# Mutating a nanobody against a TrfB domain protein

The target is a bacterial TrfB transcriptional repressor protein domain-containing protein.

Target sequence: MSETVKSQKQTRVRCSDEQFLEAVFSSKTYAEVAEKTGQKVASTMARYSRTKKALAAKGVELPEMERKKPNRTVDNVANMAAIVERLKAYHSNT

Starting nanobody, numbered sequentially along the chain: DVQLQESGGGLVQAGGSLRLSCAASGSTSNIFFRGWWRQAPGKEREFVARIYFNGNIELADSVKGRFTISIDSAENTLALQMNRLKPEDTAVYYCFALSYGRYWGQGTQVTVSS

The predicted pose of the binder on its target:
């Protein structure tokens, strides 16, 4: 895990469950939740997933986060696969 | 909705100090963080400092060791203590709060003469 020292204090306190849930219920994306809580997006996604699973076992649901557009860096292979499928379809019709 | 009012700006010589204040009013129970941004003429607005509701603080590298951010919870007032000021700190300083919306103050001018 890389650590950013640019704007952090030595004794950083973790975001409370109440603050995390308030951020979740007022946000549409993981990036918005992360901004509100001062946490990394990856950590936010992990916490959301864990919390959603735990609450589902008790019949409680969280708001779904909006799906982000595919990130070129993250989804390069998925994007290439989609291109191949389009090319296959195009050449089959002709 | 959150209303923000800055005060404490002014003219100061290099090496001097100023303390900015930002009073928050309105729907302030759901603020995730508050902070200060600044904008010098001809430059983009840049982050200076913020404090999250849980007390975590972030400072821009350019002001670490010189600026201190704090909240007086009894008065719902954000403060920025600026020490050892440099001419490059000259800017309009804006108070900002992130709640369910994004709220800016009108800004206060800080001018540091060399």
């Amino acid at each position: 895990m890389s650590e950013t020292v640019k704007s952090q204090k030595q004794t950083r306190v973790r975001c409370s469950d109440e603050q995390f849930l308030e951020a979740v219920f007022s946000s549409k994306t993981y990036a918005e939740v992360a901004e509100k809580t001062g946490q990394k997006v990856a950590s936010t996604m992990a916490r959301y997933s864990r919390t959603k699973k735990a609450l589902a076992a008790k019949g409680v649901e969280l708001p779904e986060m909006e799906r982000k557009k595919p990130n070129r860096t993250v989804d390069n292979v998925a994007n290439m696969a989609a291109i191949v499928e389009r090319l296959k379809a195009y050449h089959s019709n002709t | 909705d959150v209303q923000l009012q800055e005060s404490g700006g002014g003219l100061v010589q290099a090496g001097g100090s100023l303390r900015l204040s930002c009073a928050a009013s309105g729907s302030t129970s759901n603020i995730f963080f508050r902070g200060w941004w600044r904008q010098a003429p001809g430059k983009e607005r840049e982050f200076v400092a913020r404090i999250y509701f849980n007390g975590n603080i972030e400072l821009a590298d350019s002001v670490k060791g010189r600026f201190t951010i704090s909240i007086d919870s009894a008065e719902n007032t954000l403060a920025l203590q600026m020490n050892r000021l440099k001419p490059e700190d000259t800017a309009v300083y804006y108070c900002f709060a992130l709640s369910y919306g994004r709220y800016w103050g009108q800004g206060t001018q800080v001018t540091v003469s060399s």

Every structure and binding outcome here is a computed prediction, not a measurement.

1. Does Asn54→Ser make this nanobody a weaker binder of the target? Yes, it is predicted to be far weaker. Asn54, in CDR2, hydrogen-bonds to the backbone of target Val13, and with serine no reliable pose emerges. Serine can also form hydrogen bonds, but it may be too short to reach this stretch of the target. The starting design remains the incumbent.

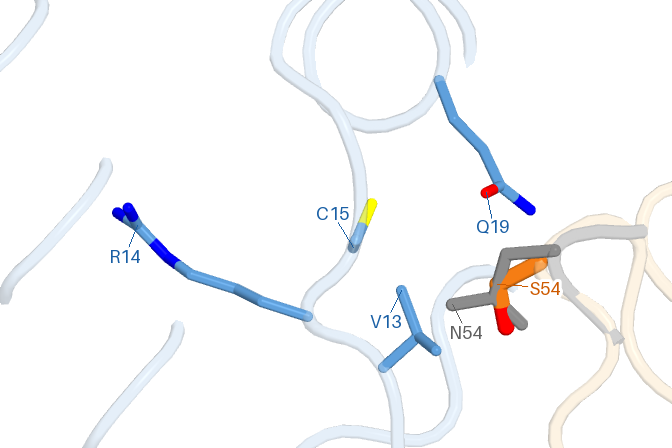
Asn54→Ser, with the old side chain gray, the new one orange, and target Val13, Arg14, Cys15 and Gln19 blue. Only one of the repeated predictions is pictured each time, with dashes for its possible hydrogen bonds; some don't hold up in repeat predictions, and the text doesn't count them.

2. How does Phe32→Leu change affinity for the target? It lowers the predicted affinity sharply. Phe32, in CDR1, lies against Glu22, Ala23 and Lys36 on the target's helices, whereas the leucine variant cannot be placed with confidence. Leucine is still hydrophobic, which suggests that this surface needs something more, such as the broad face of an aromatic ring.

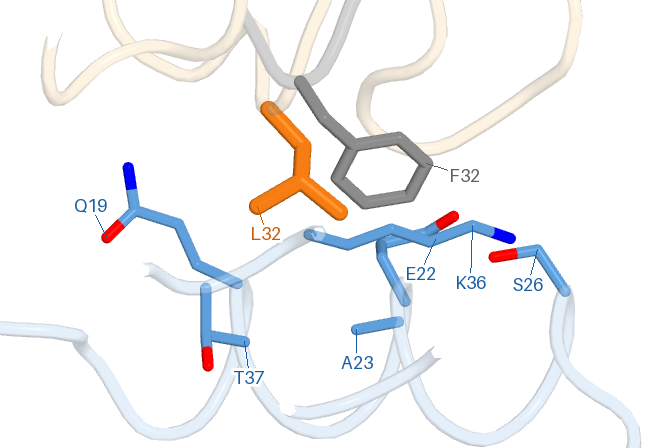
Phe32→Leu beside target Glu22, Ala23 and Lys36.

3. Tighter or looser binding after Arg102→Glu? Much looser, as modelled. Arg102, in CDR3, forms a salt bridge with target Glu35. The variant has no dependable pose to inspect, but reversing the charge would put two acidic groups together, plausibly turning attraction into repulsion.

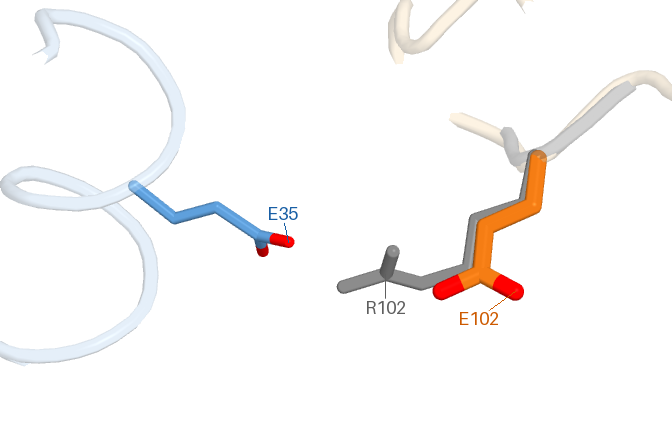
Arg102→Glu beside target Glu35.

4. What's the binding verdict on Tyr52→Trp with Ser99→Gly? Unfavorable: far weaker predicted binding. Tyr52 in CDR2 rests on target Thr37 and Gly38, while Ser99 in CDR3 only grazes target Lys36. The variant finds no convincing pose. Tryptophan may be too bulky, or glycine may loosen CDR3, and the paired mutations cannot tell us which.

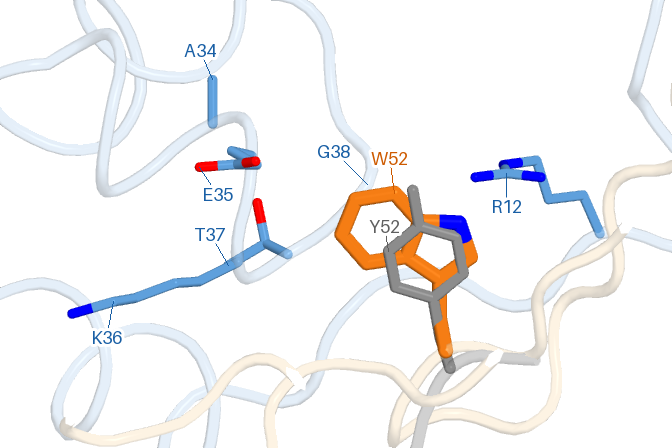
Tyr52→Trp beside target Lys36, Thr37 and Gly38.

5. Which better describes the Glu58→Asp variant: a stronger binder than the incumbent, or a weaker one? A stronger binder, by prediction. Both acids at this CDR2 position form a salt bridge with target Arg12, but aspartate is one methylene shorter, and the pose shifts. The shorter link may seat the nanobody better, though the contact itself does not explain the gain. Asp58 is carried forward.

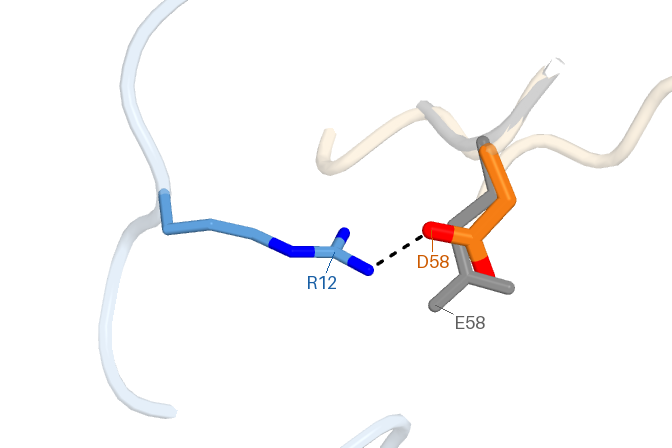
Glu58→Asp beside target Arg12.

6. Does Asn56→Tyr with Leu59→Ser impair binding to the target? Yes, modelled binding is severely impaired. In CDR2, Asn56 lies against target Arg12 and Val13 and hydrogen-bonds to the latter's backbone, while Leu59 just brushes target Gln8. The variant's placement is uncertain. Replacing a compact amide with a large ring could break that bond, but the serine may share the blame.

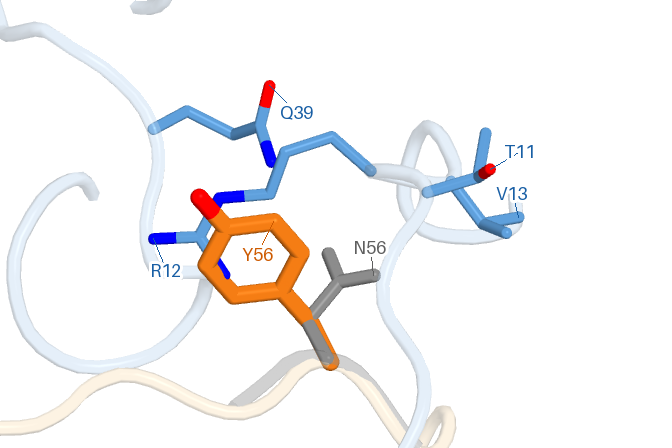
Asn56→Tyr beside target Thr11, Arg12, Val13 and Gln39.

7. Do Phe32→Ala and Gly55→Tyr make the nanobody a weaker binder? Yes, it is expected to be much weaker, and no trustworthy pose appears. Alanine removes the ring that covers target Glu22, Ala23 and Lys36, so the loss fits the earlier leucine result. Yet Gly55, which scarcely meets target Lys9, may allow a CDR2 turn that tyrosine resists, and the two effects cannot be separated.

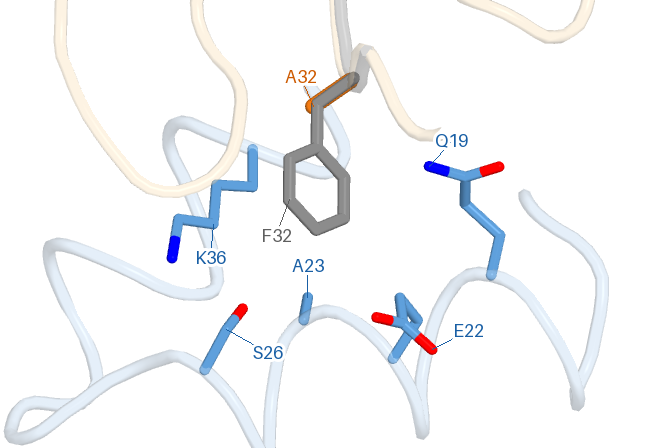
Phe32→Ala beside target Glu22, Ala23 and Lys36.

8. How does Ile57→Leu change affinity for the target? The computed affinity stays about the same. Ile57, in CDR2, leans on target Gln8, while Leu57 instead makes a hydrogen bond from its backbone to target Arg12. These side chains share size and hydrophobicity and differ in branching, so one contact may simply offset the other. The incumbent keeps isoleucine.

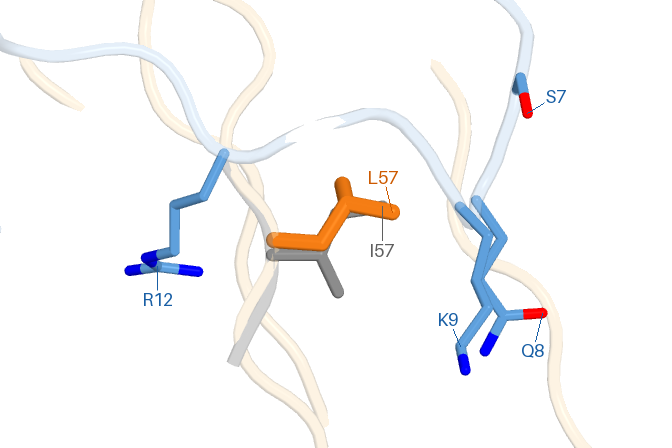
Ile57→Leu beside target Ser7, Gln8, Lys9 and Arg12.

9. Tighter or looser binding after Phe32→Glu? Far looser, the prediction says, with no well-defined pose. Target Lys36 might seem to invite an acid, but the ring also touches target Ala23 and the acidic Glu22. Glutamate probably sacrifices that packing while bringing like charges together. Charged residues have hydrocarbon stems, and a ring can be a good neighbor to them.

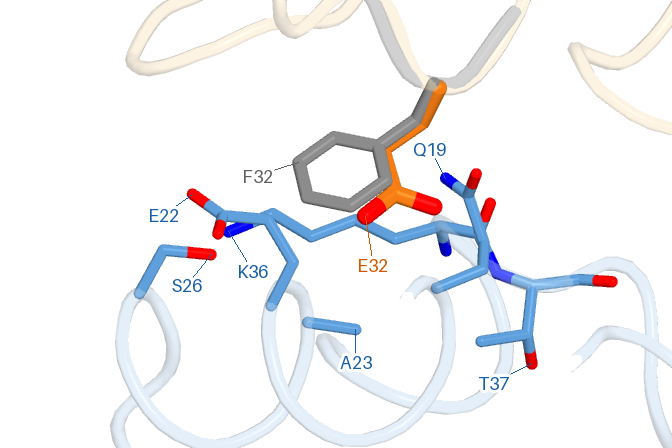
Phe32→Glu beside target Glu22, Ala23 and Lys36.

10. What's the binding verdict on Leu98→Asp? Unfavorable: modelled binding is much weaker. Leu98, in CDR3, nestles against target Glu35 and Lys36. Aspartate forms a salt bridge with the lysine but sits close to the glutamate. The pose shifts, adding contacts from binder Phe32 to target Ser26 and from binder Phe33 to target Lys36. Repulsion and lost hydrophobic packing apparently outweigh all these additions.

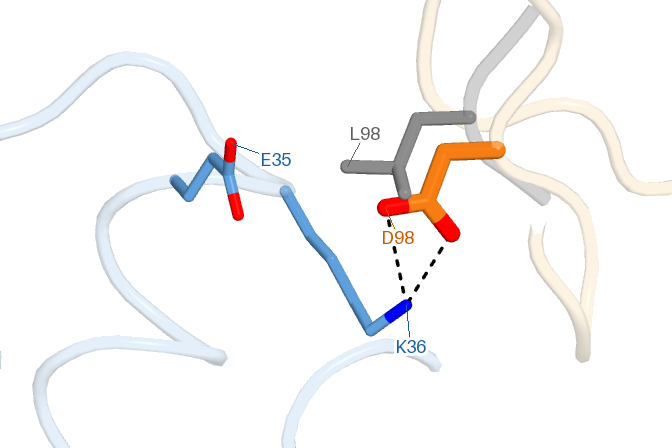
Leu98→Asp beside target Glu35 and Lys36.

11. Is the Phe32→Trp variant a stronger binder than the incumbent, or a weaker one? A stronger one, as computed. Tryptophan keeps the same target partners, Glu22, Ala23 and Lys36, while the pose shifts and binder Tyr100 leaves target Ser26. The larger ring probably covers this patch more fully, consistent with the poor showing of nonaromatic replacements. Trp32 joins Asp58 in the incumbent.

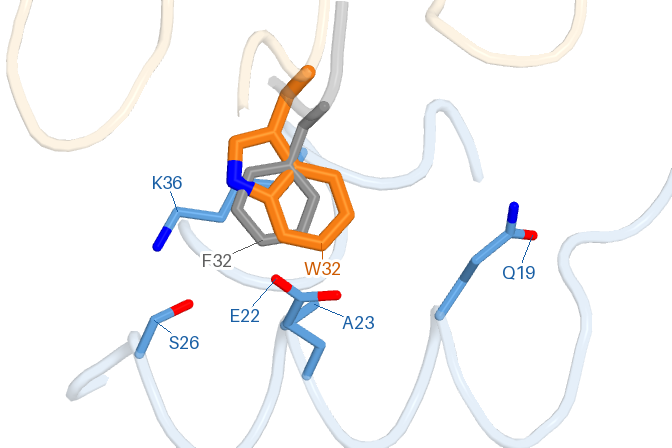
Phe32→Trp beside target Glu22, Ala23, Ser26 and Lys36.

12. Does Ile57→Phe with Tyr100→Gln impair binding? No, it improves predicted binding. In the incumbent, Ile57 only skims target Arg12. Phe57 lies along target Gln8, Lys9 and Gln10, with backbone hydrogen bonds to Gln10 and Arg12. Neither residue at CDR3 position 100 holds a lasting contact. Binder Tyr52, Asn54 and Thr68 gain packing against target Lys36, Val13 and Gln8, respectively, although Val13 loses its hydrogen bond with Asn54 and its packing with binder Asn56. A better fit along the target loop is the likely benefit, but neither mutation is tested alone. Both are carried forward.

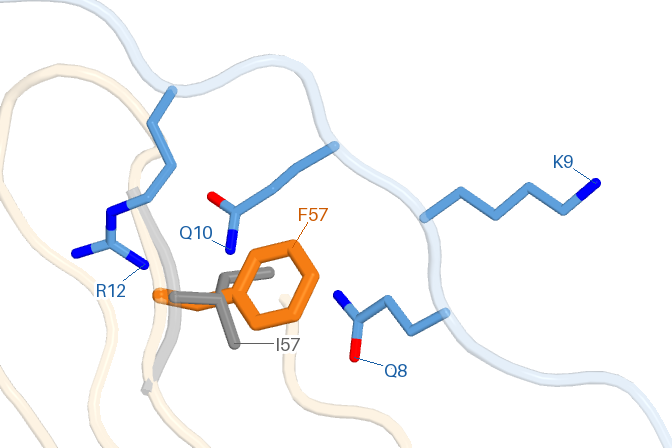
Ile57→Phe beside target Gln8, Lys9, Gln10 and Arg12.

13. Does Asp58→Val make the nanobody a weaker binder? Yes, far weaker in the prediction. Valine loses the salt bridge to target Arg12 and finds no stable partner. Binder Phe57 also loses its backbone bond to Arg12, and binder Phe53 leaves target Cys15. Binder Asn54 and Asn56 recover their earlier contacts with target Val13, but these seem a poor substitute for the charge pair.

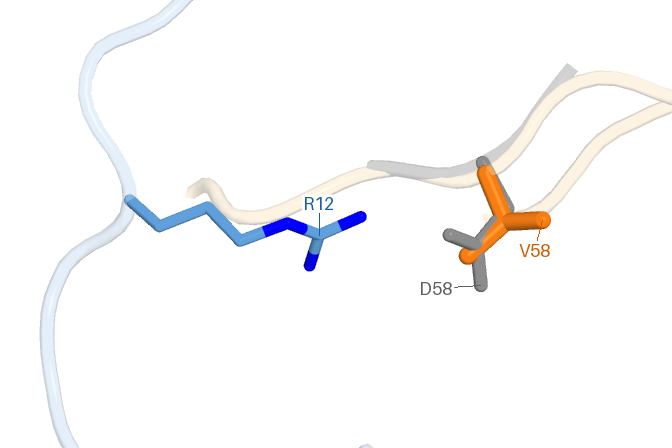
Asp58→Val beside target Arg12.

14. How do Leu98→Val and Arg102→Ser change affinity? They are expected to lower it greatly. Leucine's packing against target Glu35 and Lys36 disappears, as does arginine's salt bridge to Glu35, and neither replacement engages the target consistently. Both are probably too short to reach the helix from CDR3, though their shares of the loss are unknown.

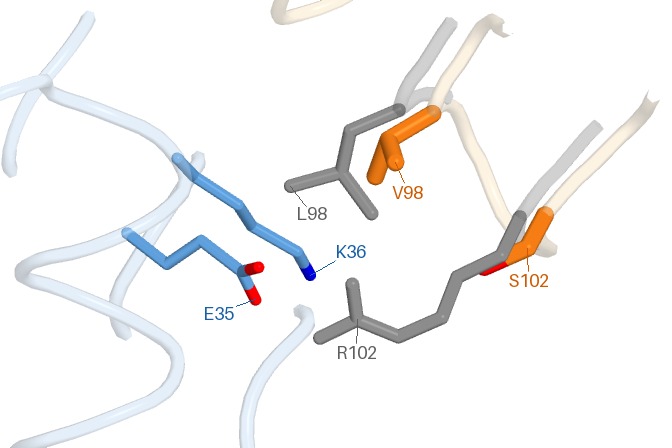
Leu98→Val and Arg102→Ser beside target Glu35 and Lys36.

15. Tighter or looser binding after Tyr52→Ser? Much looser, as modelled. Tyr52 now spans target Lys36, Thr37 and Gly38, and the serine variant has no credible pose. Serine retains a hydroxyl but lacks the ring, so tyrosine's reach and flat packing surface are probably what matter here.

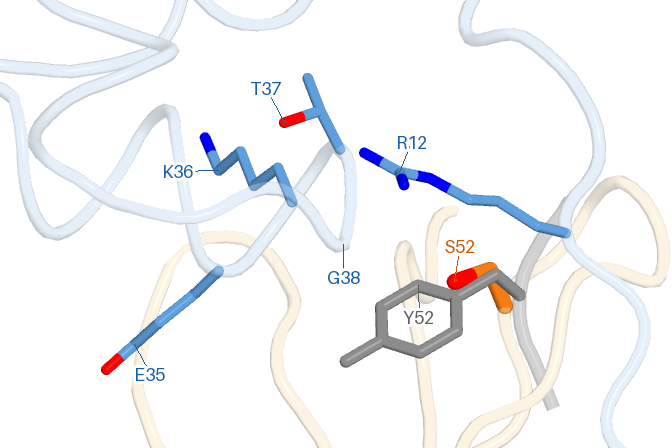
Tyr52→Ser beside target Lys36, Thr37 and Gly38.

16. What's the binding verdict on Arg102→Tyr? Unfavorable: weaker predicted binding. Tyrosine still reaches target Glu35, but a hydrogen bond replaces the salt bridge, and binder Leu98 loses its contact with target Lys36. The setback is milder than with glutamate at this position, suggesting that a neutral donor does part of the job of a positive charge.

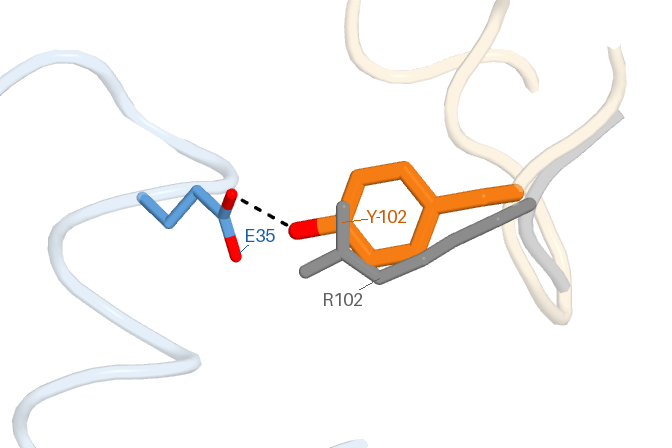
Arg102→Tyr beside target Glu35.

17. Which better describes the Asp58→Lys variant: a stronger binder than the incumbent, or a weaker one? A far weaker one, by prediction. An acid paired with target Arg12 gives way to a positive side chain that would presumably repel it, and the nanobody can no longer be placed reliably. Together with the valine result, this points to a need for negative charge.

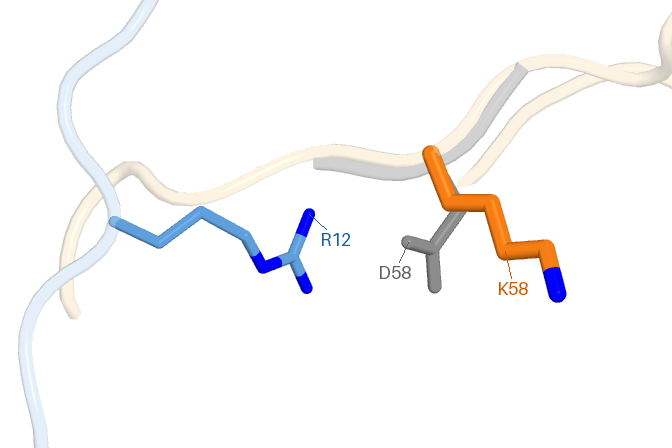
Asp58→Lys beside target Arg12.

18. Does Gly55→Phe impair binding to the target? No, computed binding is left about intact. Glycine and phenylalanine alike make only glancing contact with target Gln10, so the ring seems to find room without finding a useful partner. This hints that alanine at position 32 is the larger problem in variant 7, although the background and the ring differ. The incumbent keeps Gly55.

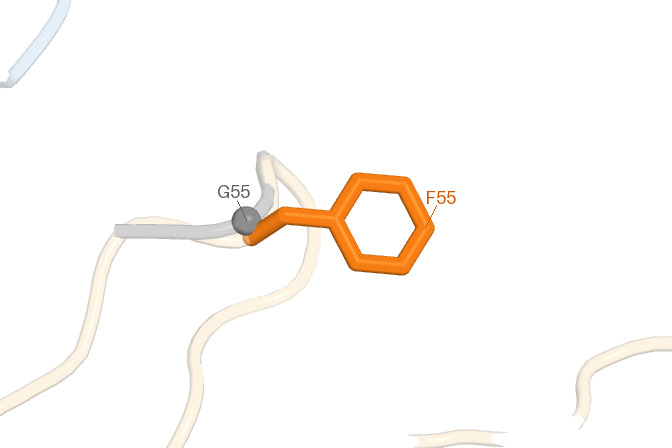
Gly55→Phe, with no target residue near enough to be drawn.

19. How does Phe53→Trp change affinity for the target? It leaves predicted affinity essentially unchanged. Phe53, in CDR2, sits against target Cys15 and Gln19. Tryptophan keeps both, adds target Thr37 and hydrogen-bonds to Gln19. However, binder Tyr52 loses its packing with target Lys36, as does binder Asn54 with target Val13. Gains and losses plausibly cancel, and Phe53 stays.

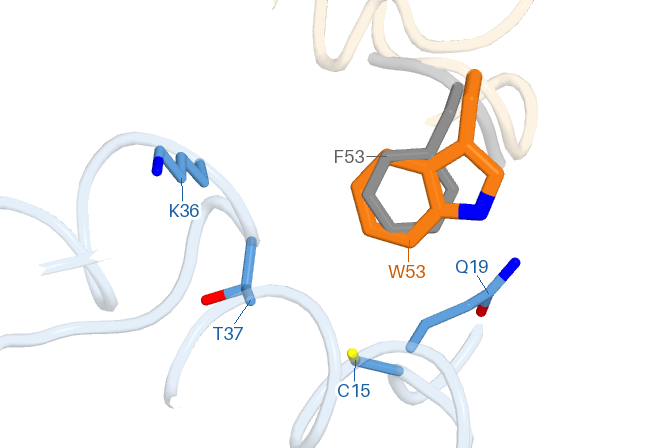
Phe53→Trp beside target Cys15, Gln19, Lys36 and Thr37.

The best design overall is variant 12, which carries Phe32→Trp, Ile57→Phe, Glu58→Asp and Tyr100→Gln. It is predicted to bind far better than the starting nanobody, and its interface is modelled with confidence.

Final sequence: DVQLQESGGGLVQAGGSLRLSCAASGSTSNIWFRGWWRQAPGKEREFVARIYFNGNFDLADSVKGRFTISIDSAENTLALQMNRLKPEDTAVYYCFALSQGRYWGQGTQVTVSS

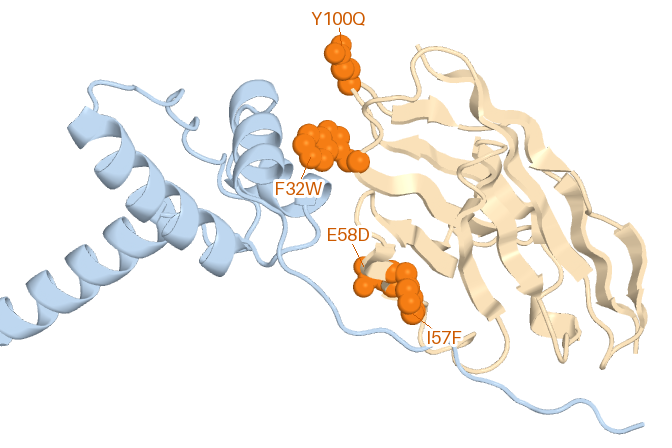
The final complex, with the target pale blue, the binder pale orange, and side chains that differ from the start as orange spheres.

So what does this target want from a binder? On its helices, the predictions favor a large aromatic at binder position 32, with tryptophan the best tried, against target Glu22, Ala23 and Lys36. They also favor keeping binder Tyr52 over target Lys36 to Gly38, hydrophobic Leu98 against target Glu35 and Lys36, and positive Arg102 paired with that same glutamate.

Along the target's loop, the predictions favor an acid at binder position 58, preferably aspartate, for target Arg12, and asparagines at 54 and 56 beside target Val13. Binder Phe57 appears well suited to target Gln8 through Gln10, though its gain comes paired with Gln100. Either phenylalanine or tryptophan serves at binder position 53.

What the predictions discourage is removing the rings at binder positions 32 and 52, shortening Asn54, neutralizing or reversing the charges at 58 and 102, and placing an acid at 32 or 98, where target Lys36 comes with an acidic neighbor.